The binder covers a mostly helical face of a DNA-packaging protein, where acidic side chains sit beside an aromatic and aliphatic patch and a short polar loop. It is an antibody Fv with a heavy chain (HC) and a light chain (LC), each numbered sequentially. Residues without a chain label belong to the target. All structures and binding changes here are computed, not measured.

Target: MTLEELKIRLKIPLEDTTQDEYLQVALDDAIDYVKEYCRQTFEEGLPPAVKQAVAKLIKAYQENSNIASMSMDGLSKSFFEGGTMNEVHRLLKPYRRVRFI

Starting design: VH: EVQLQESGPSLVKPSQTLSLTCSVTGDIIIFQSISWIRKFPGNKLEYMGYIYYFGLTYYHPSLKSRISITRDTSKNQHYLQLSSVTTEDTATYYCANLRRGYWGEGTLVTVSA VL: DIVLTQSPATLSVTPGDSVSLSCRASQSVGSDLHWYQQKSHESPRLLIKYASTLMSGIPSRFSGSGSGTDFTLSINSVETEDFGMYFCQQSYDGPKTFGGGTKLEIK

Modelled complex:
């Protein structure tokens, strides 16, 4: 999954490069997260549902990090305890494997 | 231009909690996600855990009952806590961005009565 | 946990020699095997990512090969700054794990 694909899914104009470094970091970590959750490397590329999960994860964090940043005092509540993580995991669950030797 | 630096006490008594700070300077956006790694005497390296950019954590199963990895993005700091330490926890502790291959200088923590 | 076995434990060479360091995994790790160098009193330095991808700024005398369970780090014409410890690390499954290391020393 490329940065351009992510920007399209998030409806960010490709010519708007103001967040590209930020989005690339988020994309790299989201891909690592889905590989760890699914216990596979996706060597042939991410399936469309997994790409959707990656985009949902990044979009949800962007929206909630602004809120978390504004209310820092004592609020270490898990951002991902809500329905968004349930939806992300629901998309990923069919791809969750047991790795073989 | 990007620097990771571990800090904290160099000596901890058994049964206490080991607490370390990783301070990030330079391009801090890249280093919101950090791994903690330790090197035992005898050069054995152990991956302890990771905090994702999203604030989720992954812990090594053998440490899961004793470890906490947190961060404060407003201070550009990450924190490691390891509770109920024993002499077997004596090691050099590193924070790192493994994807980029950047490591802090490491800090030796000795657990001794 | 996936065990990584590095051999030899110590390799004594003269500058200018070419060497190969072995890392063997207890199960297949695909290409998710990375190589680090750690010199005395320094932090680990990532040399090779994903078995064969040379990191930016690493001299071309370093190369990596292998997949599955058997991996090799090669150094063509060892230089004096190359002496130190070399570790492999897997990121394929379970907790990330490191090999026991190979010490490259001058002799």
């Amino acid at each position: 999954m490329t940065l351009e694909e992510l920007k399209i899914r998030l409806k960010i104009p490709l010519e708007d490069t103001t967040q590209d470094e930020y989005l690339q970091v988020a994309l790299d970590d989201a891909i690592d997260y889905v590989k760890e959750y699914c216990r596979q490397t996706f060597e042939e590329g991410l399936p469309p549902a997994v790409k959707q999960a990656v985009a949902k994860l990044i979009k949800a964090y962007q929206e909630n990090s602004n809120i978390a940043s504004m209310s820092m005092d004592g609020l270490s509540k898990s951002f991902f305890e809500g329905g968004t993580m349930n939806e992300v995991h629901r998309l990923l669950k069919p791809y969750r494997r047991v790795r073989f030797i | 231009e990007v620097q990771l630096q571990e800090s904290g006490p160099s000596l901890v008594k058994p049964s206490q909690t080991l607490s370390l700070t990783c301070s990030v300077t330079g391009d801090i956006i890249i280093f919101q996600s950090i791994s903690w790694i330790r090197k035992f005497p005898g050069n054995k390296l152990e991956y302890m855990g990771y905090i994702y950019y999203f604030g989720l954590t992954y812990y090594h199963p053998s440490l899961k009952s004793r470890i906490s990895i947190t961060r404060d993005t407003s201070k550009n700091q990450h924190y490691l806590q390891l509770s109920s330490v024993t002499t077997e926890d004596t090691a050099t502790y590193y924070c790192a961005n493994l994807r980029r291959g950047y490591w802090g200088e490491g800090t030796l923590v000795t657990v001794s009565a | 946990d996936i065990v990584l076995t590095q051999s030899p434990a110590t390799l004594s060479v003269t500058p200018g020699d070419s060497v190969s360091l072995s890392c063997r995994a207890s199960q297949s790790v695909g290409s998710d095997l990375h190589w680090y160098q750690q010199k005395s009193h320094e932090s680990p330095r990532l040399l090779i990512k994903y078995a064969s991808t040379l990191m930016s700024g690493i001299p071309s005398r370093f190369s990596g090969s292998g997949s599955g369970t058997d991996f090799t780090l090669s150094i063509n014409s060892v230089e004096t700054e190359d002496f130190g410890m070399y570790f492999c690390q897997q990121s394929y499954d379970g907790p990330k794990t490191f090999g026991g290391g190979t010490k490259l020393e001058i002799k």

## Step 1: HC I29Y, LC Y92Q

HC Ile29 rests on Tyr22, and LC Tyr92 on Thr41. Grafting both swaps onto the starting design leaves its predicted grip about the same, so neither is kept. The new residues touch the same partners, suggesting some tolerance at both sites.

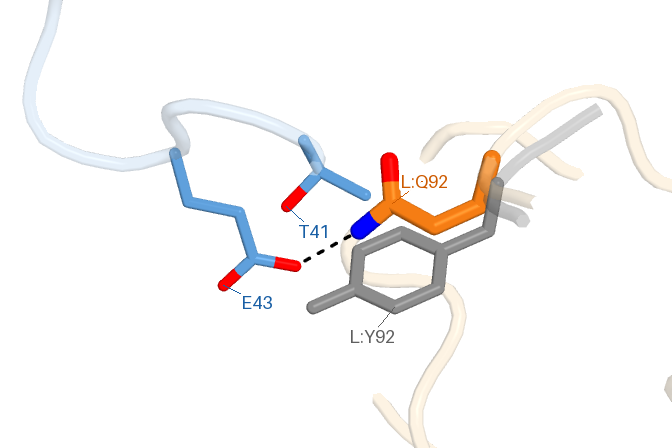
LC Y92Q near Thr41 and Glu43, with the old side chain gray, the new one orange and target residues blue. Dashes in these pictures mark polar contacts in a single prediction; some don't hold up in repeat predictions, and the text doesn't count them.

## Step 2: HC R99N

HC Arg99, in CDR-H3, lies against Asp28 and forms salt bridges with Asp29 and Asp32. With asparagine here, the variant is likely a poorer binder than the working design. It has no reliable pose, plausibly because a short, neutral side chain cannot bridge those carboxylates.

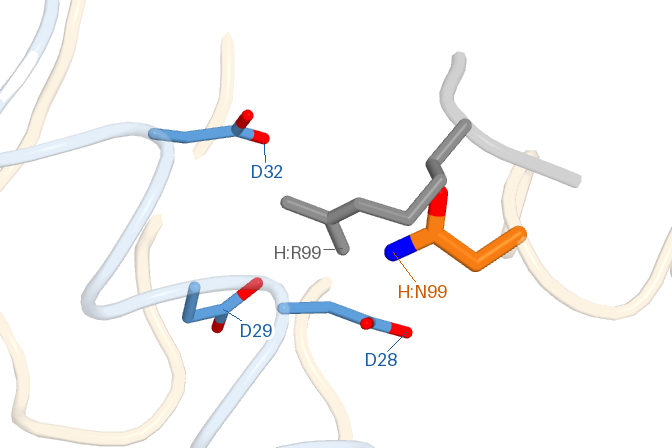
HC R99N with Asp28, Asp29 and Asp32.

## Step 3: HC Y53T, HC R99Y

HC Tyr53, in CDR-H2, touches Tyr22, Val25, Ala26, Asp29 and Tyr61, while HC Arg99 pairs with the aspartates. Swapping both is predicted to hinder binding. The pose moves, HC Thr53 only grazes Phe80, and HC Tyr99 leans on Asp32. Losing the salt bridges is a likely cost, though either swap could contribute.

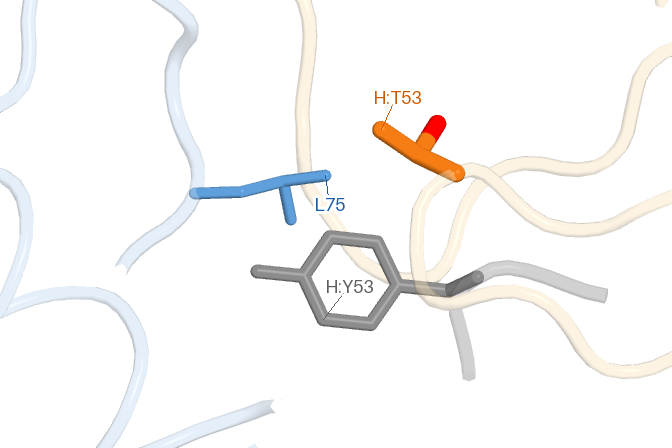
HC Y53T near Leu75, with the old binder overlaid on the new pose.

## Step 4: HC Y53S

Besides its broad packing, HC Tyr53 hydrogen-bonds to Tyr22 and, through backbone, to Asp29. The predicted binding call for serine is no real change, and the working design stays. HC Ser53 hydrogen-bonds to Asp29 and Tyr61, which may offset the missing ring. Many contacts do not necessarily make a side chain essential.

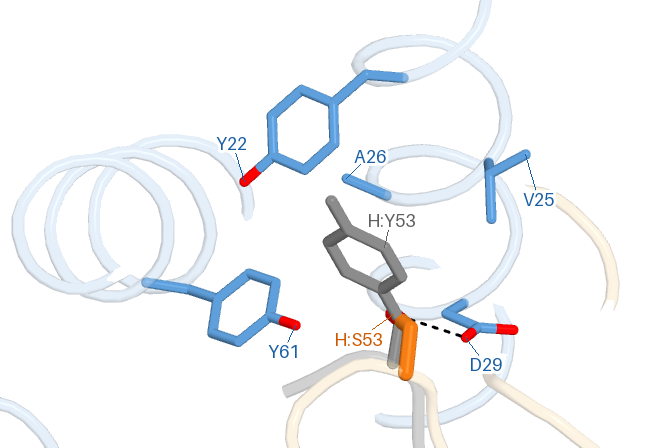
HC Y53S with Tyr22, Val25, Ala26, Asp29 and Tyr61.

## Step 5: HC Q32S, LC Y92F

HC Gln32 just brushes Tyr61, and LC Tyr92 sits on Thr41. In the model, this pair seems unfavorable to binding. LC Phe92 still meets Thr41 and HC Ser32 bonds to Asp29, but the pose shifts and HC Ser33 loses its own Asp29 bond. The new hydrogen bond may simply displace an existing one.

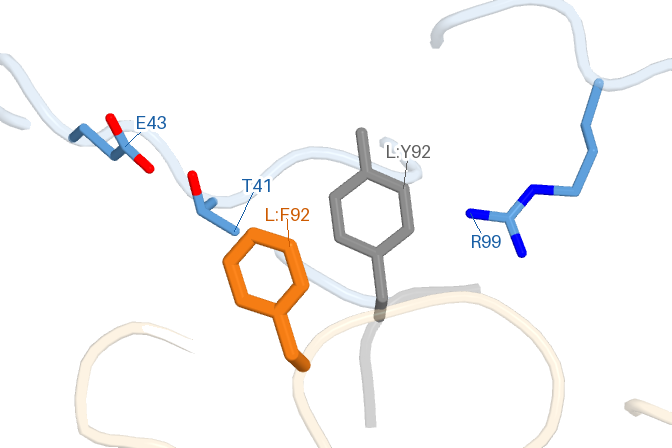
LC Y92F with the target's Thr41, Glu43 and Arg99.

## Step 6: HC F54L

HC Phe54 nestles among Asp29, Ala30, Leu57, Tyr61 and Phe80. The computed call for leucine is far worse. No dependable pose emerges, suggesting that this largely nonpolar pocket needs the size and flat shape of a ring.

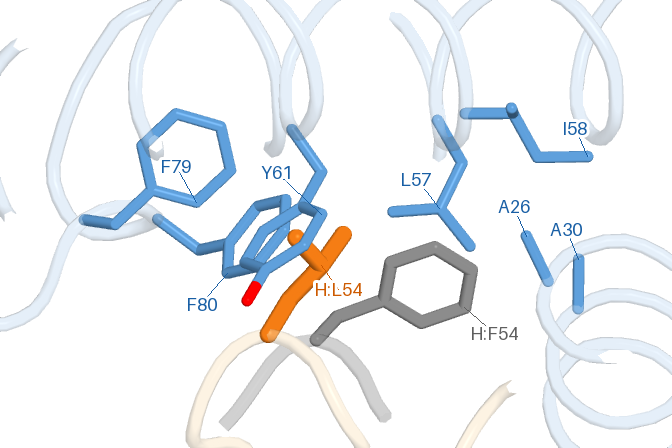
HC F54L overlaid on the earlier pose, near Ala30, Leu57, Tyr61 and Phe80.

## Step 7: HC S33K, HC Y52N

HC Ser33 hydrogen-bonds to Asp29, and HC Tyr52 lies over Asp29 and Tyr33. Adding both swaps loosens the predicted grip. The pose is too uncertain to read. Lysine may be too long here despite its complementary charge, or the missing ring may matter.

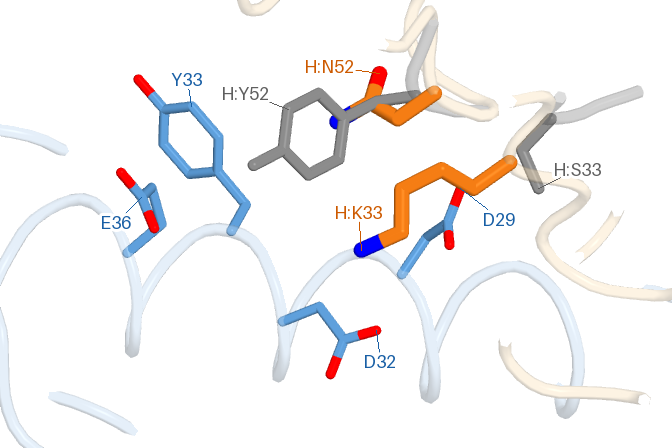
HC Y52N and HC S33K overlaid on the earlier pose, with Asp29, Asp32, Tyr33 and Glu36.

## Step 8: HC Y58R

HC Tyr58 leans on Glu36. With arginine, the variant is likely on par with the working design and is not kept. It adds a salt bridge to Glu36, but the cost of stripping water from both charges may cancel the benefit.

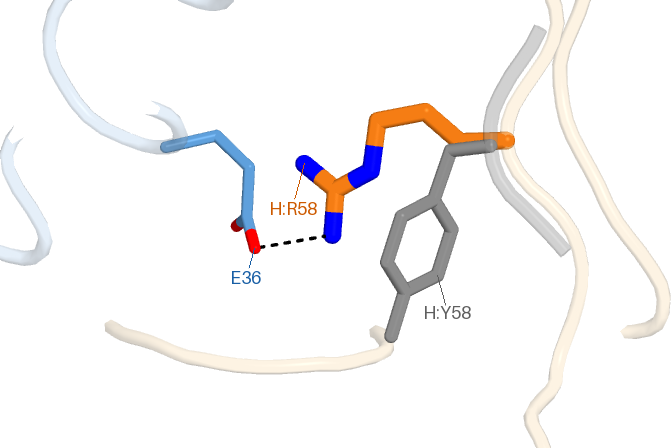
HC Y58R beside Glu36.

## Step 9: HC F54Y, HC L56T

HC Phe54 fills the nonpolar pocket, and HC Leu56 covers Tyr33 and Phe80 beside it. Together these swaps are expected to hinder binding severely. The model finds no convincing placement. Each brings a hydroxyl to a greasy surface, a plausible penalty, although their effects cannot be separated.

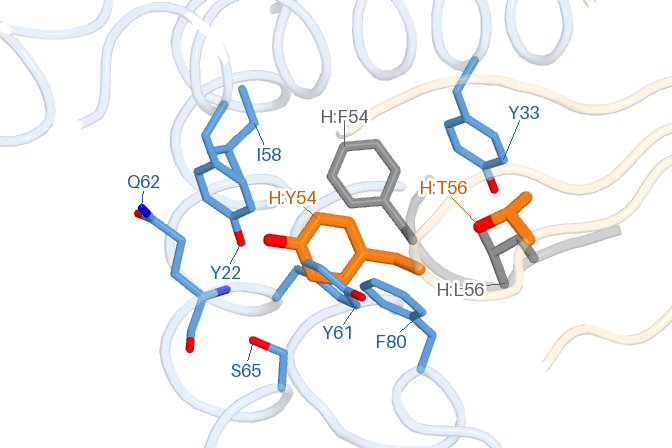
HC F54Y and HC L56T overlaid on the earlier pose, near Tyr33, Ile58, Tyr61 and Phe80.

## Step 10: HC Y52F, HC Y58P

HC Tyr52 contacts Asp29 and Tyr33, and HC Tyr58 contacts Glu36. The predicted call for the pair is a loss. HC Phe52 moves onto Asp32, Tyr33 and Glu36, HC Pro58 still touches Glu36, and the shifted pose breaks the bond from HC Ser33 to Asp29. Proline may distort the backbone supporting CDR-H2.

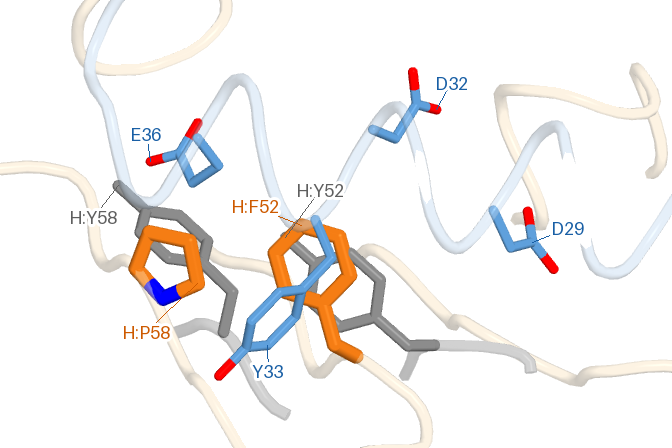
HC Y52F and HC Y58P with Asp29, Asp32, Tyr33 and Glu36.

## Step 11: HC S33G, HC Y50F

HC Ser33 and HC Tyr50 both hydrogen-bond to Asp29. These swaps appear strongly unfavorable to modelled binding, and no trustworthy pose remains. Removing both hydroxyls probably leaves a covered carboxylate short of partners.

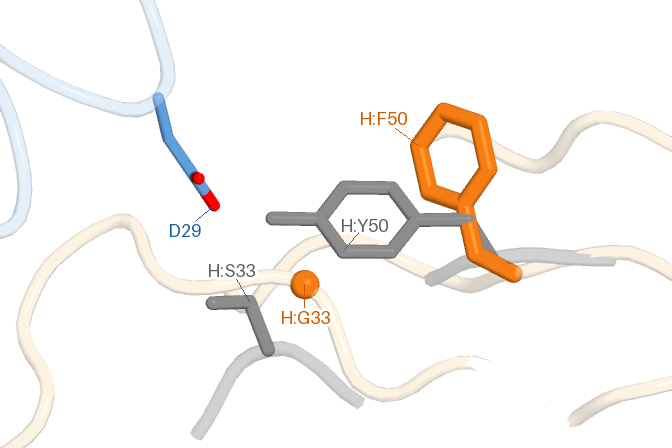
HC Y50F and HC S33G overlaid on the earlier pose, beside Asp29.

## Step 12: LC G30Y, LC G94F

Neither glycine, in CDR-L1 and CDR-L3 respectively, touches the target consistently. The computed call is better, and the pair enters the working design. LC Tyr30 reaches Glu43, LC Phe94 lies against Asp32 and Glu36, and LC Tyr92 gains a hydrogen bond to Thr41. The rings seem to fill unused space, though their individual shares are unknown.

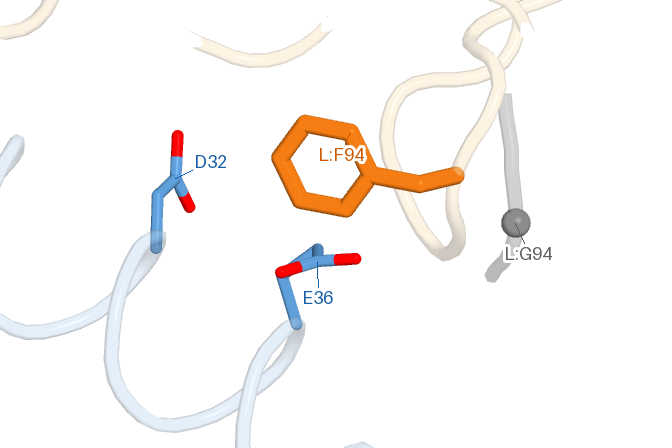
LC G94F with Asp32 and Glu36, the old binder overlaid on the new pose.

## Step 13: HC Q32R

HC Gln32 has only a glancing contact with Tyr61. Grafting arginine onto the working design improves its predicted grip, and the swap is kept. HC Arg32 also just skims Tyr61, and a salt bridge from HC Arg100 to Glu21 disappears, so the contacts do not explain the gain. Long-range attraction to this acidic face is one possibility.

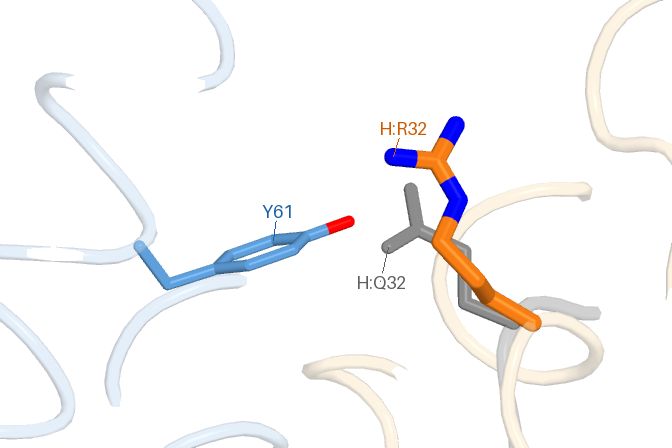
HC Q32R beside Tyr61.

## Step 14: LC Y92L

LC Tyr92 now touches and hydrogen-bonds to both Thr41 and Glu43. Leucine likely makes a poorer binder. It contacts Arg39 instead, and HC Ser33 loses its Asp29 bond. Leucine may fit this polar loop poorly enough to disturb the neighboring interface.

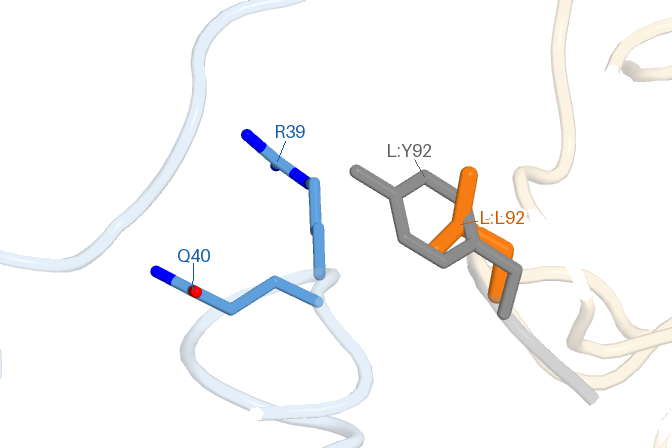
LC Y92L with Arg39 and Gln40, the old binder overlaid on the new pose.

## Step 15: HC Y50F, HC R99E

HC Tyr50 bonds to Asp29, while HC Arg99 bridges Asp29 and Asp32 and bonds to the Asp28 backbone. The pair is predicted to hinder binding badly. No credible pose is found, as might be expected from removing a donor and placing a negative charge among aspartates.

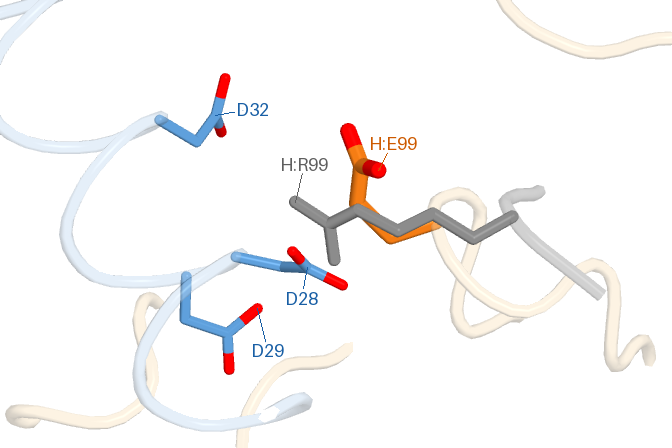
HC R99E with Asp28, Asp29 and Asp32.

## Step 16: LC Y92F, LC P95L

LC Tyr92 holds Thr41 and Glu43, whereas LC Pro95 has no lasting target contact. The predicted call is a gain, and both swaps are kept. In a shifted pose, LC Phe92 spreads across Arg39, Gln40 and Thr41, and HC Tyr52 bonds to Glu36. LC Leu95 stays clear of the target but may let CDR-L3 resettle. LC Y92F was part of a loss in step 5, so its partner swap or the altered background probably matters.

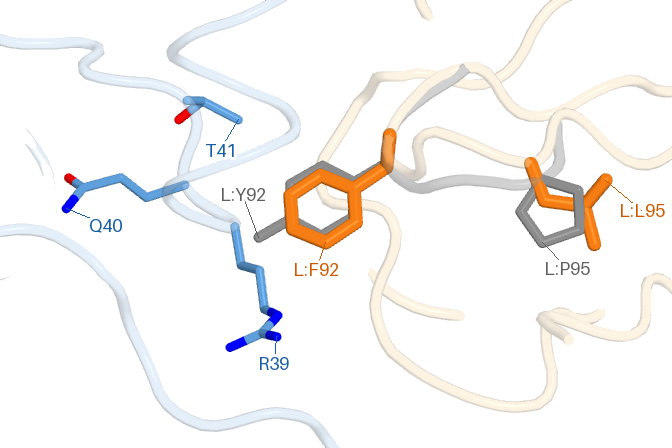
LC Y92F and LC P95L with Arg39, Gln40 and Thr41, the old binder overlaid on the new pose.

## Step 17: HC L56F

HC Leu56 lies across Tyr33 and Phe80. Phenylalanine seems inconsequential for modelled binding, so leucine stays. The ring touches the same partners, suggesting that either hydrophobe covers this spot adequately.

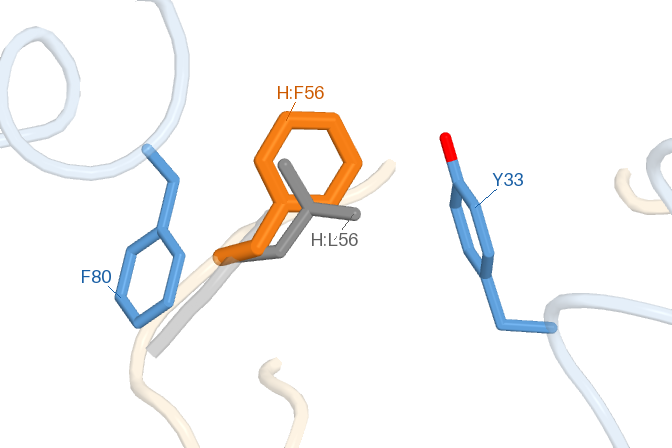
HC L56F with Tyr33 and Phe80.

## Step 18: HC F54L, LC F94L

HC Phe54 occupies its pocket, now touching Tyr33 too, and LC Phe94 rests on Tyr33, Glu36 and Tyr37. The computed call is far worse. Both leucines lose Tyr33, and HC Leu54 also gives up Asp29, Ala30 and Phe80. HC F54L was very costly alone, so it could account for the drop.

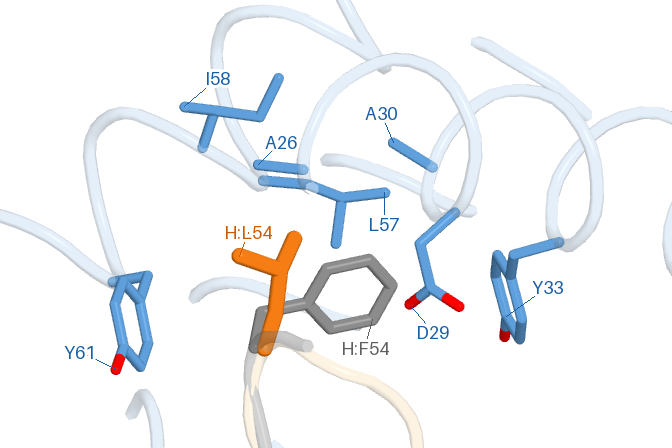
HC F54L with Asp29, Ala30, Tyr33, Leu57, Ile58 and Tyr61.

## What this target wants

The best design comes from step 16 and carries HC Q32R with LC G30Y, Y92F, G94F and P95L. It is predicted to bind far better than the start, with moderate confidence in the modelled interface.

Final design: VH: EVQLQESGPSLVKPSQTLSLTCSVTGDIIIFRSISWIRKFPGNKLEYMGYIYYFGLTYYHPSLKSRISITRDTSKNQHYLQLSSVTTEDTATYYCANLRRGYWGEGTLVTVSA VL: DIVLTQSPATLSVTPGDSVSLSCRASQSVYSDLHWYQQKSHESPRLLIKYASTLMSGIPSRFSGSGSGTDFTLSINSVETEDFGMYFCQQSFDFLKTFGGGTKLEIK

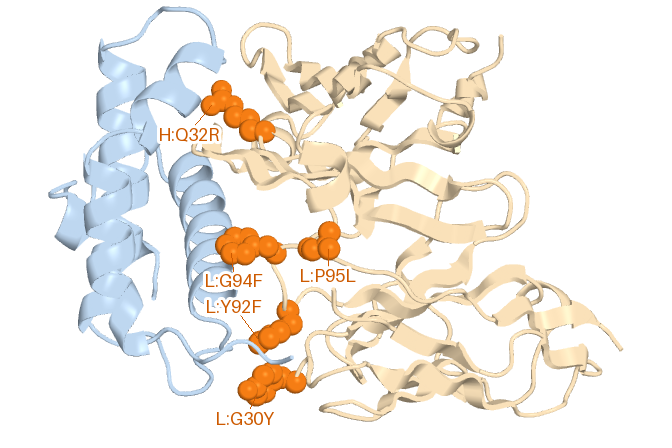
The final complex, with the target pale blue, the binder pale orange and side chains changed from the start as orange spheres.

The predictions favor two anchors. One is HC Phe54 in the pocket formed by Ala30, Tyr33, Leu57, Tyr61 and Phe80, with leucine or phenylalanine at HC 56. The other is a network around Asp29 and Asp32, with positive charge from HC Arg99 and hydroxyls from HC Ser33 and HC Tyr50, although those hydroxyls were only removed in paired swaps.

Around these anchors, the predictions favor arginine at HC 32 and aromatics at LC 30, 92 and 94, extending coverage across Glu36, Tyr37 and the loop from Arg39 to Thr41. The gain with LC Phe92 comes alongside LC Leu95. HC 53 tolerates serine, and HC 58 tolerates arginine.

The modelled outcomes argue against leucine at HC 54 or LC 92, adding polar groups at HC 54 and 56 together, removing or reversing the charge at HC 99, and depriving Asp29 of its hydrogen-bond donors.